# Replacements in an antibody against a Bacillales HEAT repeat protein

The target was a HEAT repeat domain-containing protein from Bacillales, possibly just one domain of it, and the binder was an antibody Fv.

Target sequence: MALYGEEFDLIQDTLVKFSNSEDENIRGIAILCYGDLARIYGNIDKNLVLPIVSKGLKDKSSFVKGHSNSALDDIKFFVK

Starting antibody: VH: EVQLLESGPGLVKPSQTLSLTCTVSGGSVSAEDVIFSWIRQHPGKGLEWIGYIFNSEETNYNPSLKSRVAMSVDTSKNQFSLTLSSVTAADTAVYYCARSEPRKLGKYIWGQGTLVTVSS VL: DIQMTQSPSSLSASVGDRVTIACRASQSALGLVNWYQQKPGKAPKLLIYADSILQSGVPSRFSGSGSGTDFTLTISSVRPEDFATYFCQQMEDGIITFGQGTKVDIK

Predicted structure:
């Protein structure tokens, strides 16, 4: 489990920087990727990810807001 | 444009098994990344989620109903179904089938609803 | 599991009034809710998702907010067509929970 999760943890950590990009496309896609991780692994680091998604839901960009909503929906559905 | 239609008996006696079927048109009951749900509404009251089936195979049920509920898919008829065993008057409700997607949770395509009355 | 409690159970309002409906979750895992409107004889209609994002085609007089376990739906100036029952909804750990509803009557 921990050994499986090392790549998973690195991906989640790497996406943090991209989620703060000034480019709305990069920022939105990074947040959507957290939804994809939830879908693939059935898990995310909630303490790390939920604040990022919540911030994205209030983003100025409708693209980022839309992707944040999609990521949140995936997290709600796939993560137990 | 996907459409859903509930069918089944309008009257069921206490202790019997309630069986309802949802017929899907304009889409496939076995479509990938699709959630099919049963949701009921008691007279003059709120909505109660009964359960869903995801990707025509993974089921999840309301814990308060789990011991009495089963859902299934019939791909040849493009239908999904609900059975609820050991019914009482408390199971009287309008039963809706609904379709959603994981990335669009809460954005249901609803059936028209069917009233089921449980009465002697 | 999460329980959703709405208040009030019903209210009466005149056209033009500001209407506020509260919803409280028993737990604050994800802290976001959807809001639905239901008119007699019809299936529920999604108004607001993720606390505050207005569904396409929904009038801007509807708004939502929330933090923690406390969520609010507001109708800034109620119209005759807003006479309906309103539900909050949350999903957590695969479990979908609706509030018991708030009936808004005109007058």
């Amino acid at each position: 489990m921990a050994l499986y999760g090392e790549e998973f943890d690195l991906i989640q950590d790497t996406l943090v920087k991209f989620s703060n990009s000034e480019d709305e496309n990069i920022r939105g896609i990074a947040i959507l990727c957290y939804g994809d991780l939830a879908r693939i692994y059935g898990n995310i680091d909630k303490n790390l990810v939920l604040p990022i998604v919540s911030k994205g839901l209030k983003d100025k960009s409708s693209f980022v807001k839309g992707h944040s909503n999609s990521a949140l929906d995936d997290i709600k559905f796939f993560v137990k | 444009e996907v459409q859903l239609l509930e069918s089944g008996p309008g009257l069921v006696k206490p202790s019997q098994t309630l069986s309802l079927t949802c017929t899907v048109s304009g889409g496939s009951v076995s479509a990938e990344d699709v959630i099919f749900s049963w949701i009921r509404q008691h007279p003059g009251k709120g909505l109660e989620w009964i359960g869903y089936i995801f990707n025509s195979e993974e089921t999840n049920y309301n814990p308060s109903l789990k011991s009495r509920v089963a859902m299934s898919v019939d791909t040849s008829k493009n239908q999904f179904s609900l059975t609820l065993s050991s019914v009482t008057a408390a199971d009287t409700a309008v039963y809706y089938c609904a379709r959603s997607e994981p990335r669009k949770l809460g954005k249901y395509i609803w059936g028209q609803g069917t009233l089921v009355t449980v009465s002697s | 599991d999460i329980q959703m409690t709405q208040s009030p159970s019903s209210l009466s309002a005149s056209v033009g009034d500001r209407v506020t409906i509260a919803c409280r979750a028993s737990q604050s895992a994800l802290g976001l809710v959807n809001w639905y409107q239901q008119k007699p004889g019809k299936a529920p209609k999604l108004l607001i998702y993720a606390d505050s994002i207005l569904q396409s085609g929904v009038p801007s007089r509807f708004s939502g907010s929330g933090s923690g376990t406390d969520f609010t739906l507001t109708i800034s100036s109620v119209r005759p067509e807003d006479f309906a029952t309103y539900f909050c909804q949350q999903m957590e750990d695969g479990i979908i929970t609706f509030g018991q509803g708030t009936k808004v009557d005109i007058k």

The site was mostly helical, combining the target's aromatic F77 and F78 with acidic D36, D73 and D74 and basic R39, K46, K76 and K80. Numbering runs sequentially along each chain. All structures and binding effects here were computed, and none was measured. Each mutant was built on, and compared with, the current lead, initially the starting antibody.

## Light-chain Y49→H

Light-chain Y49, a framework residue, rested against target N69. With histidine, predicted affinity was essentially unchanged, and the replacement was not kept. New hydrogen bonds to target N69 and D73 perhaps only repaid the cost of removing water from these polar groups.

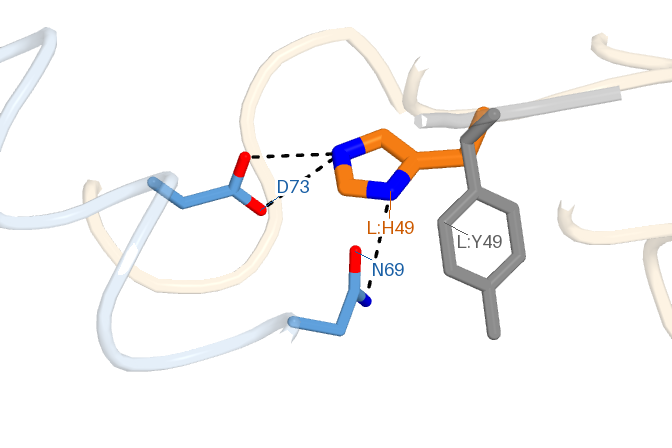
Light-chain Y49→H beside target N69 and D73, with the old side chain gray, the new one orange and target residues blue. Only one of the repeated predictions is pictured each time, with dashes for its possible hydrogen bonds; the text follows the consensus of the predictions, so the two can differ.

## Heavy-chain P102→F

Heavy-chain P102, in CDR-H3, lay against target F77 and F78. Phenylalanine caused a large predicted loss and was dropped. The model could not place this mutant reliably; a rigid aromatic ring may have been too bulky here.

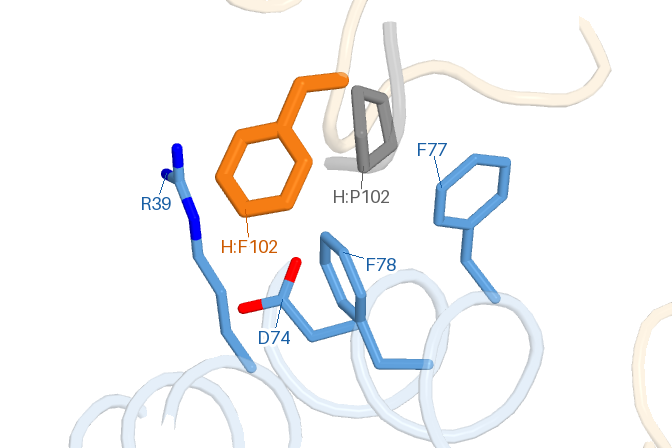
Heavy-chain P102→F with target R39, D74, F77 and F78.

## Light-chain L32→G

Light-chain L32, in CDR-L1, touched target L72 and made a backbone hydrogen bond to K76. Predicted affinity rose with glycine, and this mutant became the current lead. Glycine only grazed those residues, but light-chain G31 gained a backbone hydrogen bond to K76, suggesting that removing the side chain let the loop settle differently.

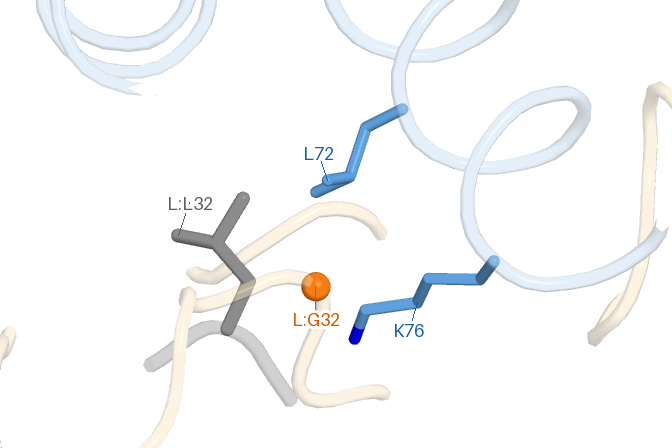
Light-chain L32→G near target L72 and K76, with the old binder laid onto the new pose.

## Heavy-chain P102→K and light-chain G31→D

Heavy-chain P102 contacted target F77 and F78, while light-chain G31 bonded to K76. The mutant was far less likely to bind, by the model, and was discarded. No dependable structure emerged. Lysine may have been unwelcome against the aromatic pair, though aspartate could also have disturbed CDR-L1.

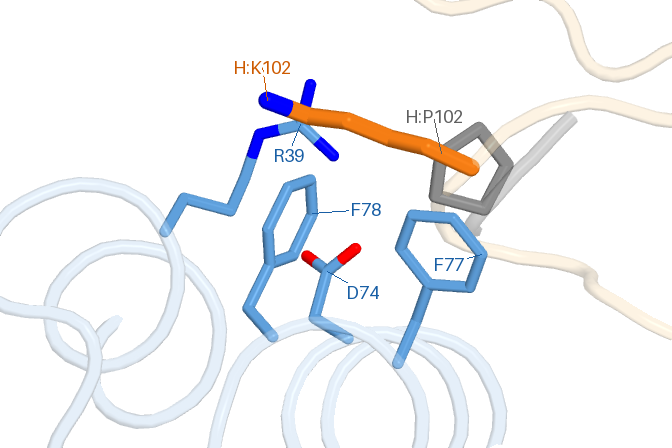
Heavy-chain P102→K, laid onto the earlier design's pose, with target R39, D74, F77 and F78.

## Heavy-chain I35→L and light-chain G32→Y

Heavy-chain I35 touched target F77, and light-chain G32 brushed L72 and K76. The predicted effect was negative, so neither replacement stayed. Leucine still met F77, and tyrosine contacted L72 and hydrogen-bonded to D73, but light-chain G31 lost its bond to K76. Bulk at position 32 may again have obstructed that bond.

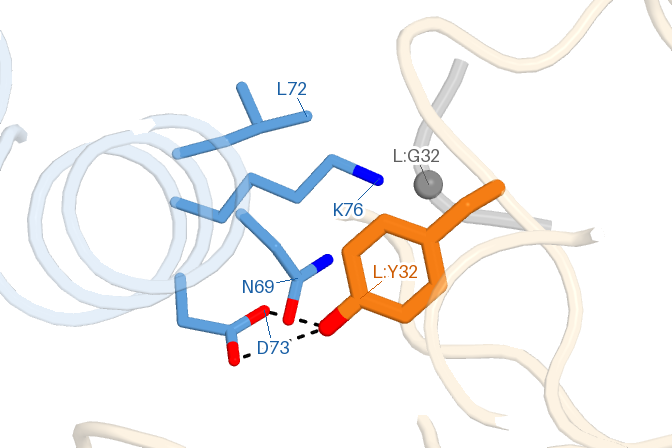
Light-chain G32→Y with target N69, L72, D73 and K76.

## Heavy-chain R103→Y and L105→Y

Heavy-chain R103 formed salt bridges with target D36 and D74 and touched S70, although it lay near the like-charged R39. Heavy-chain L105 contacted D73 and F77, with a backbone hydrogen bond to D73. Predicted affinity fell, and the current lead stood. Y103 touched S70 and made a backbone hydrogen bond to D74, while Y105 merely rested on D73. Losing the salt bridges was a plausible cause, though not an isolated one.

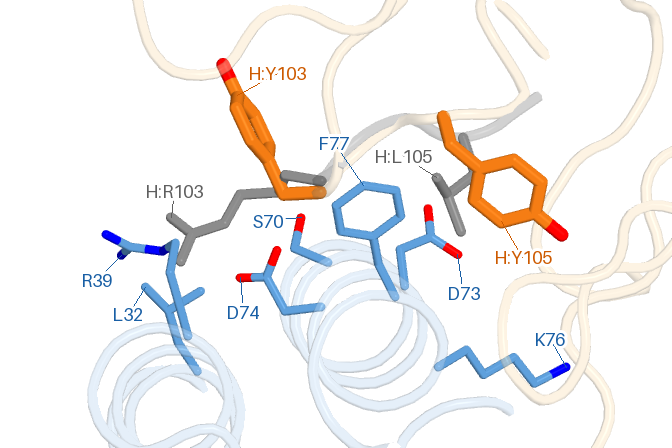
Heavy-chain R103→Y and L105→Y with target L32, R39, S70, D73, D74, K76 and F77.

## Heavy-chain F54→D

Heavy-chain F54, in CDR-H2, sat against target F77 and F78. Aspartate was predicted to destabilize the complex severely and was rejected. Its placement was uncertain, but a small charged group would probably cover these nonpolar rings poorly.

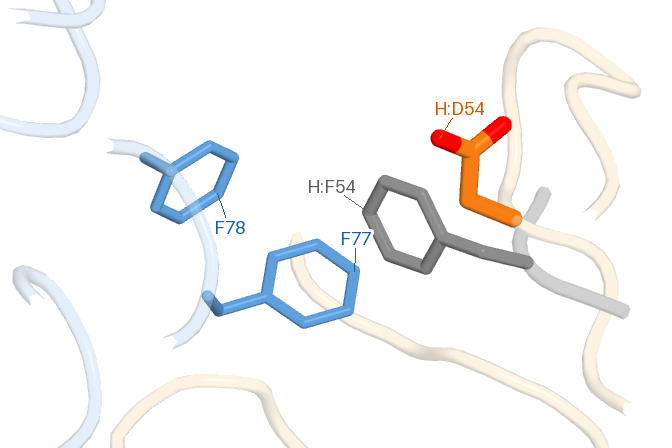
Heavy-chain F54→D with target F77 and F78.

## Heavy-chain F54→V and light-chain I53→L

Heavy-chain F54 spanned target F77 and F78, and light-chain I53 touched K65. The pair brought a predicted loss and was set aside. Leucine kept the K65 contact, whereas valine reached only F77, suggesting that position 54 needed size as well as hydrophobicity.

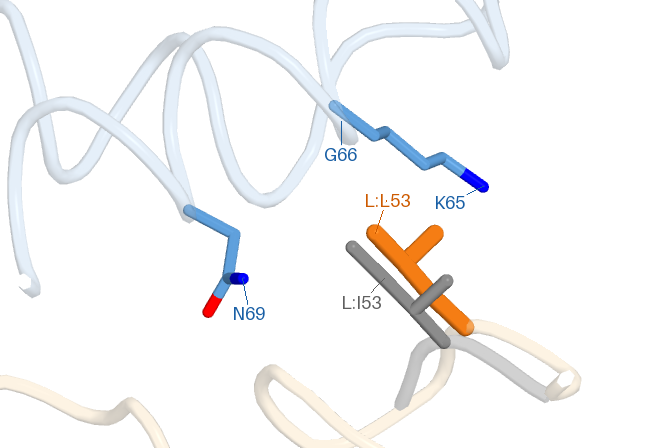
Light-chain I53→L with target K65, G66 and N69.

## Heavy-chain P102→K and light-chain S52→N

Heavy-chain P102 met target F77 and F78; light-chain S52 had no consistent target contact. Predicted affinity fell steeply, leaving the current lead in place. The model again found no trustworthy arrangement. Lysine, shared with an earlier mutant, was the likelier cause, though it was never tested alone.

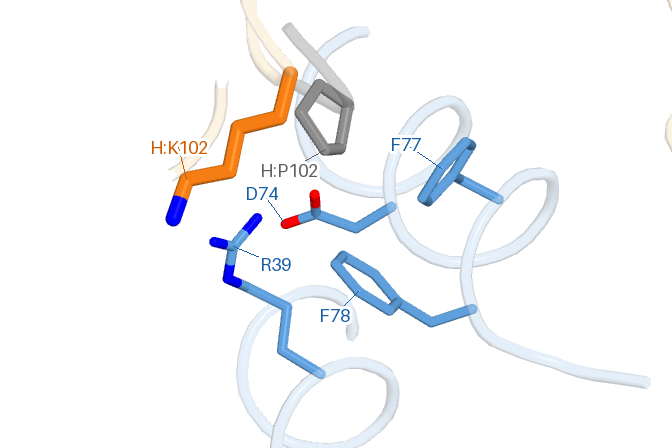
Heavy-chain P102→K, superposed on the earlier design's pose, with target R39, D74, F77 and F78.

## Heavy-chain D33→T and F54→I

Heavy-chain D33 formed a salt bridge with target R39, and heavy-chain F54 covered F77 and F78. The predicted effect was strongly negative, and both replacements were dropped. With no reliable structure, the cause could have been the missing charge, the missing ring or both.

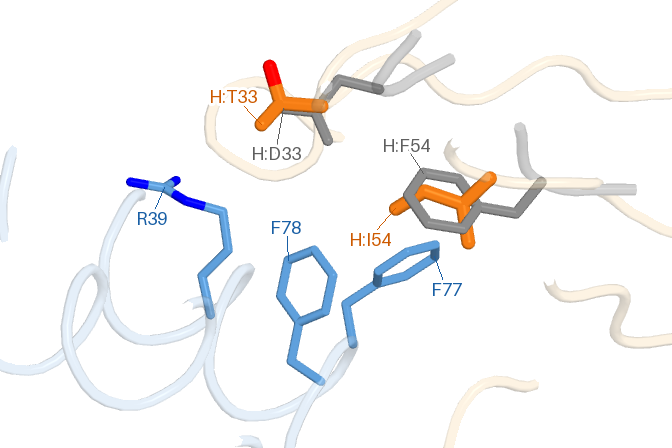
Heavy-chain D33→T and F54→I with target R39, F77 and F78.

## Heavy-chain F54→Y and light-chain I53→T

Heavy-chain F54 lay on target F77 and F78, and light-chain I53 on K65. This mutant was about as likely to bind, by the model, and was not adopted. Tyrosine preserved both aromatic contacts. Threonine left the target and light-chain A50 lost N69, suggesting that these contacts mattered little.

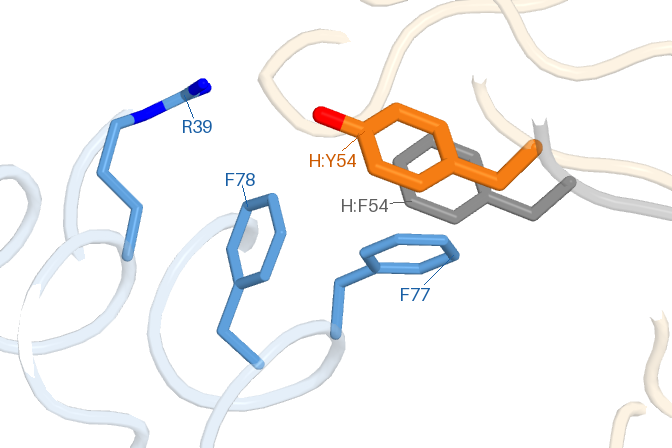
Heavy-chain F54→Y with target R39, F77 and F78.

## Heavy-chain P102→L and light-chain L30→E

Heavy-chain P102 touched target F77 and F78, while light-chain L30 skimmed L50, L72 and K76. A predicted gain made this mutant the current lead. Leucine kept both aromatic contacts, and glutamate rested against L50. Heavy-chain K104 gained a backbone hydrogen bond to D73, light-chain M91 reached K76, and heavy-chain R103 no longer lay close to R39. Leucine, uncharged and smaller than phenylalanine, may have suited position 102, but either replacement could have contributed.

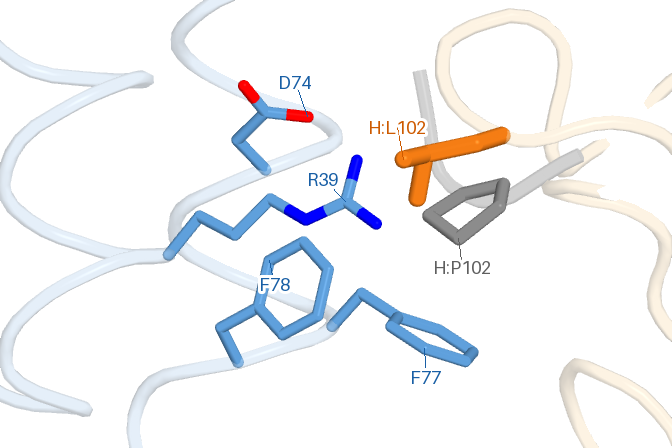
Heavy-chain P102→L with target R39, D74, F77 and F78.

## Heavy-chain I35→L and light-chain I53→L

Heavy-chain I35 contacted target F77, and light-chain I53 now just brushed L57. The predicted effect was neutral, so the current lead remained. The leucines touched F77 and K65, respectively, and heavy-chain R103 gained a backbone hydrogen bond to N69. Their apparent tolerance suggested that G32→Y and F54→V had driven the earlier predicted losses.

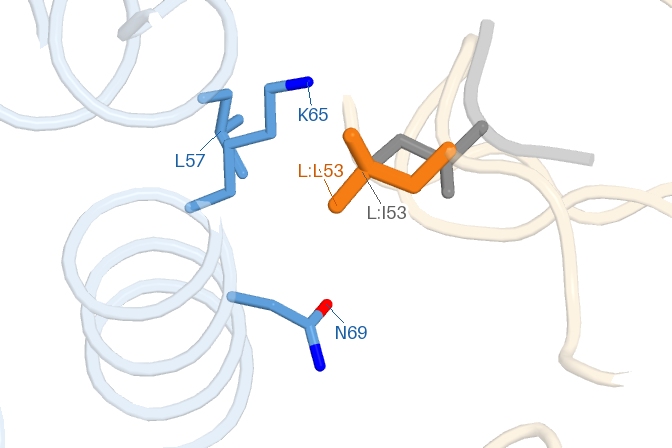
Light-chain I53→L with target L57, K65 and N69.

## Heavy-chain L105→S and light-chain D93→N

Heavy-chain L105 touched target D73 and F77 and made a backbone hydrogen bond to D73. Light-chain D93, in CDR-L3, formed a salt bridge with K46 and touched K80. The replacements were predicted to stabilize the complex, and both entered the current lead.

Serine kept the backbone bond and added a side-chain hydrogen bond to D73. Asparagine still touched K80, bonded backbone to backbone with K76, and hydrogen-bonded to the V79 backbone. Light-chain E92 took over the K46 salt bridge, and heavy-chain R103 replaced K104 in bonding to D73, although light-chain M91 lost a backbone bond to K76. Better polar pairing probably helped, but neither replacement could be credited alone.

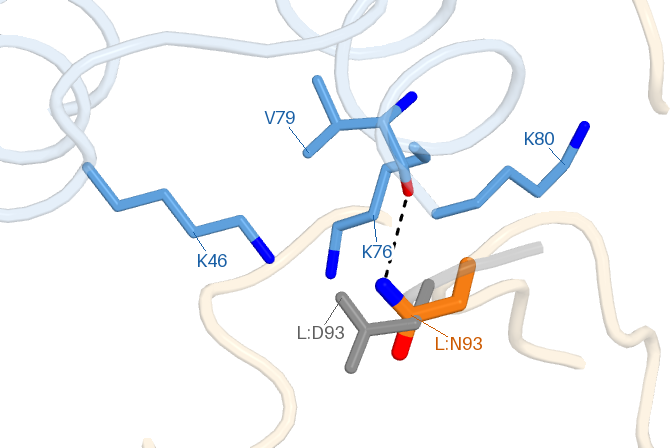
Light-chain D93→N with target K46, K76, V79 and K80.

## Light-chain M91→Y and N93→G

Light-chain M91 lay against target K76 and F77, while light-chain N93 engaged K76, V79 and K80. Predicted affinity fell, and the pair was not retained. Tyrosine kept methionine's contacts, but glycine made no steady ones, and light-chain E92 lost its salt bridge to K76. A loosened CDR-L3 network was the likely explanation.

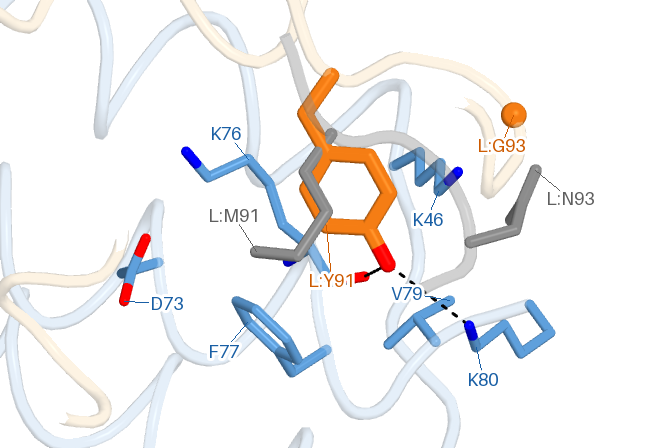
Light-chain M91→Y and N93→G with target K46, D73, K76, F77, V79 and K80.

## Heavy-chain Y52→R and light-chain G31→A

Heavy-chain Y52 touched target F77, and light-chain G31 made a backbone hydrogen bond to K76. A large predicted loss ruled this mutant out. Its structure was uncertain; charge beside F77 or reduced freedom in CDR-L1 could have been responsible.

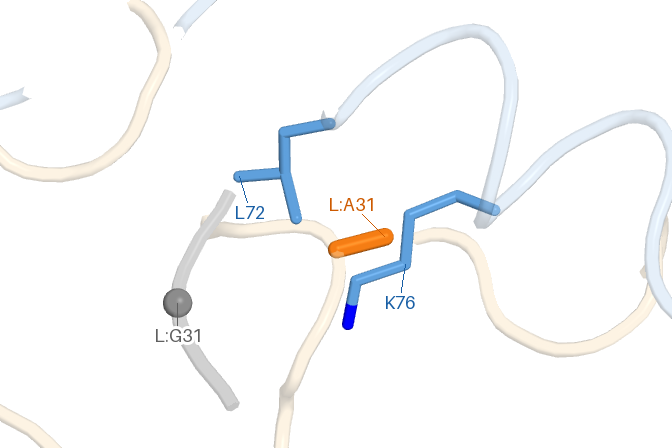
Light-chain G31→A, laid onto the earlier design's pose, with target L72 and K76.

## Heavy-chain Y52→I and R103→A

Heavy-chain Y52 rested on target F77. Heavy-chain R103 formed salt bridges with D36 and D74, touched L32 and S70, and made a backbone bond to D73. The mutant was much less likely to bind, by the model, and was discarded. No credible complex emerged, perhaps because an aromatic contact and the charge pairing were removed together.

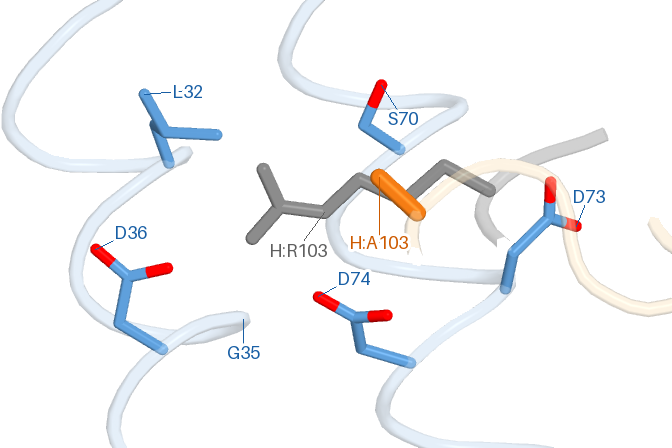
Heavy-chain R103→A with target L32, G35, D36, S70, D73 and D74.

## The final design

The best design carried heavy-chain P102→L and L105→S with light-chain L30→E, L32→G and D93→N. Its predicted affinity was far above that of the starting antibody, and its interface was modelled with confidence.

Final antibody: VH: EVQLLESGPGLVKPSQTLSLTCTVSGGSVSAEDVIFSWIRQHPGKGLEWIGYIFNSEETNYNPSLKSRVAMSVDTSKNQFSLTLSSVTAADTAVYYCARSELRKSGKYIWGQGTLVTVSS VL: DIQMTQSPSSLSASVGDRVTIACRASQSAEGGVNWYQQKPGKAPKLLIYADSILQSGVPSRFSGSGSGTDFTLTISSVRPEDFATYFCQQMENGIITFGQGTKVDIK

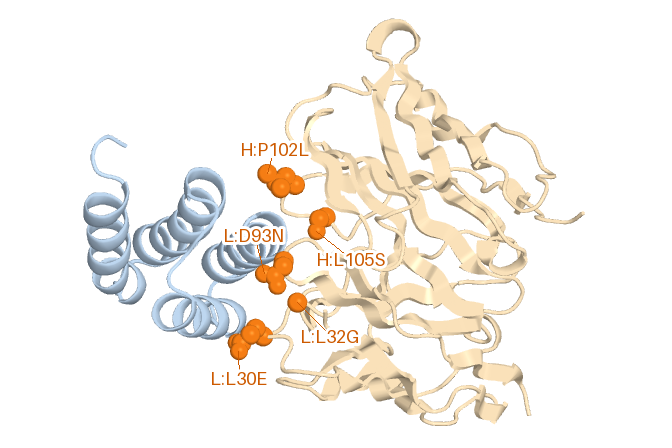
The whole final complex, with the target pale blue, the binder pale orange and side chains that differ from the start as orange spheres.

## What this target wants from a binder

The predictions favored hydrophobic cover for target F77 and F78: phenylalanine or tyrosine at heavy-chain 54 and leucine at 102, with heavy-chain I35 and Y52 and light-chain M91 also surrounding F77.

Around that core, the favored designs paired charges: heavy-chain R103 with target D36 and D74, heavy-chain D33 with R39, heavy-chain E58 with K80, and light-chain E92 with K46 and K76. Hydrogen bonds joined heavy-chain S105 to target D73 and light-chain N93 to K76 and V79, while glycines at light-chain 31 and 32 apparently let the loop backbone reach K76.

The predictions argued against charged or smaller aliphatic residues at heavy-chain 54, phenylalanine or lysine at 102, and bulk at light-chain 32. They also disfavored mutants lacking heavy-chain D33, Y52 or R103, or light-chain G31 or N93. Apart from F54→D, P102→F and L32→G, these warnings rested on paired replacements and were less certain.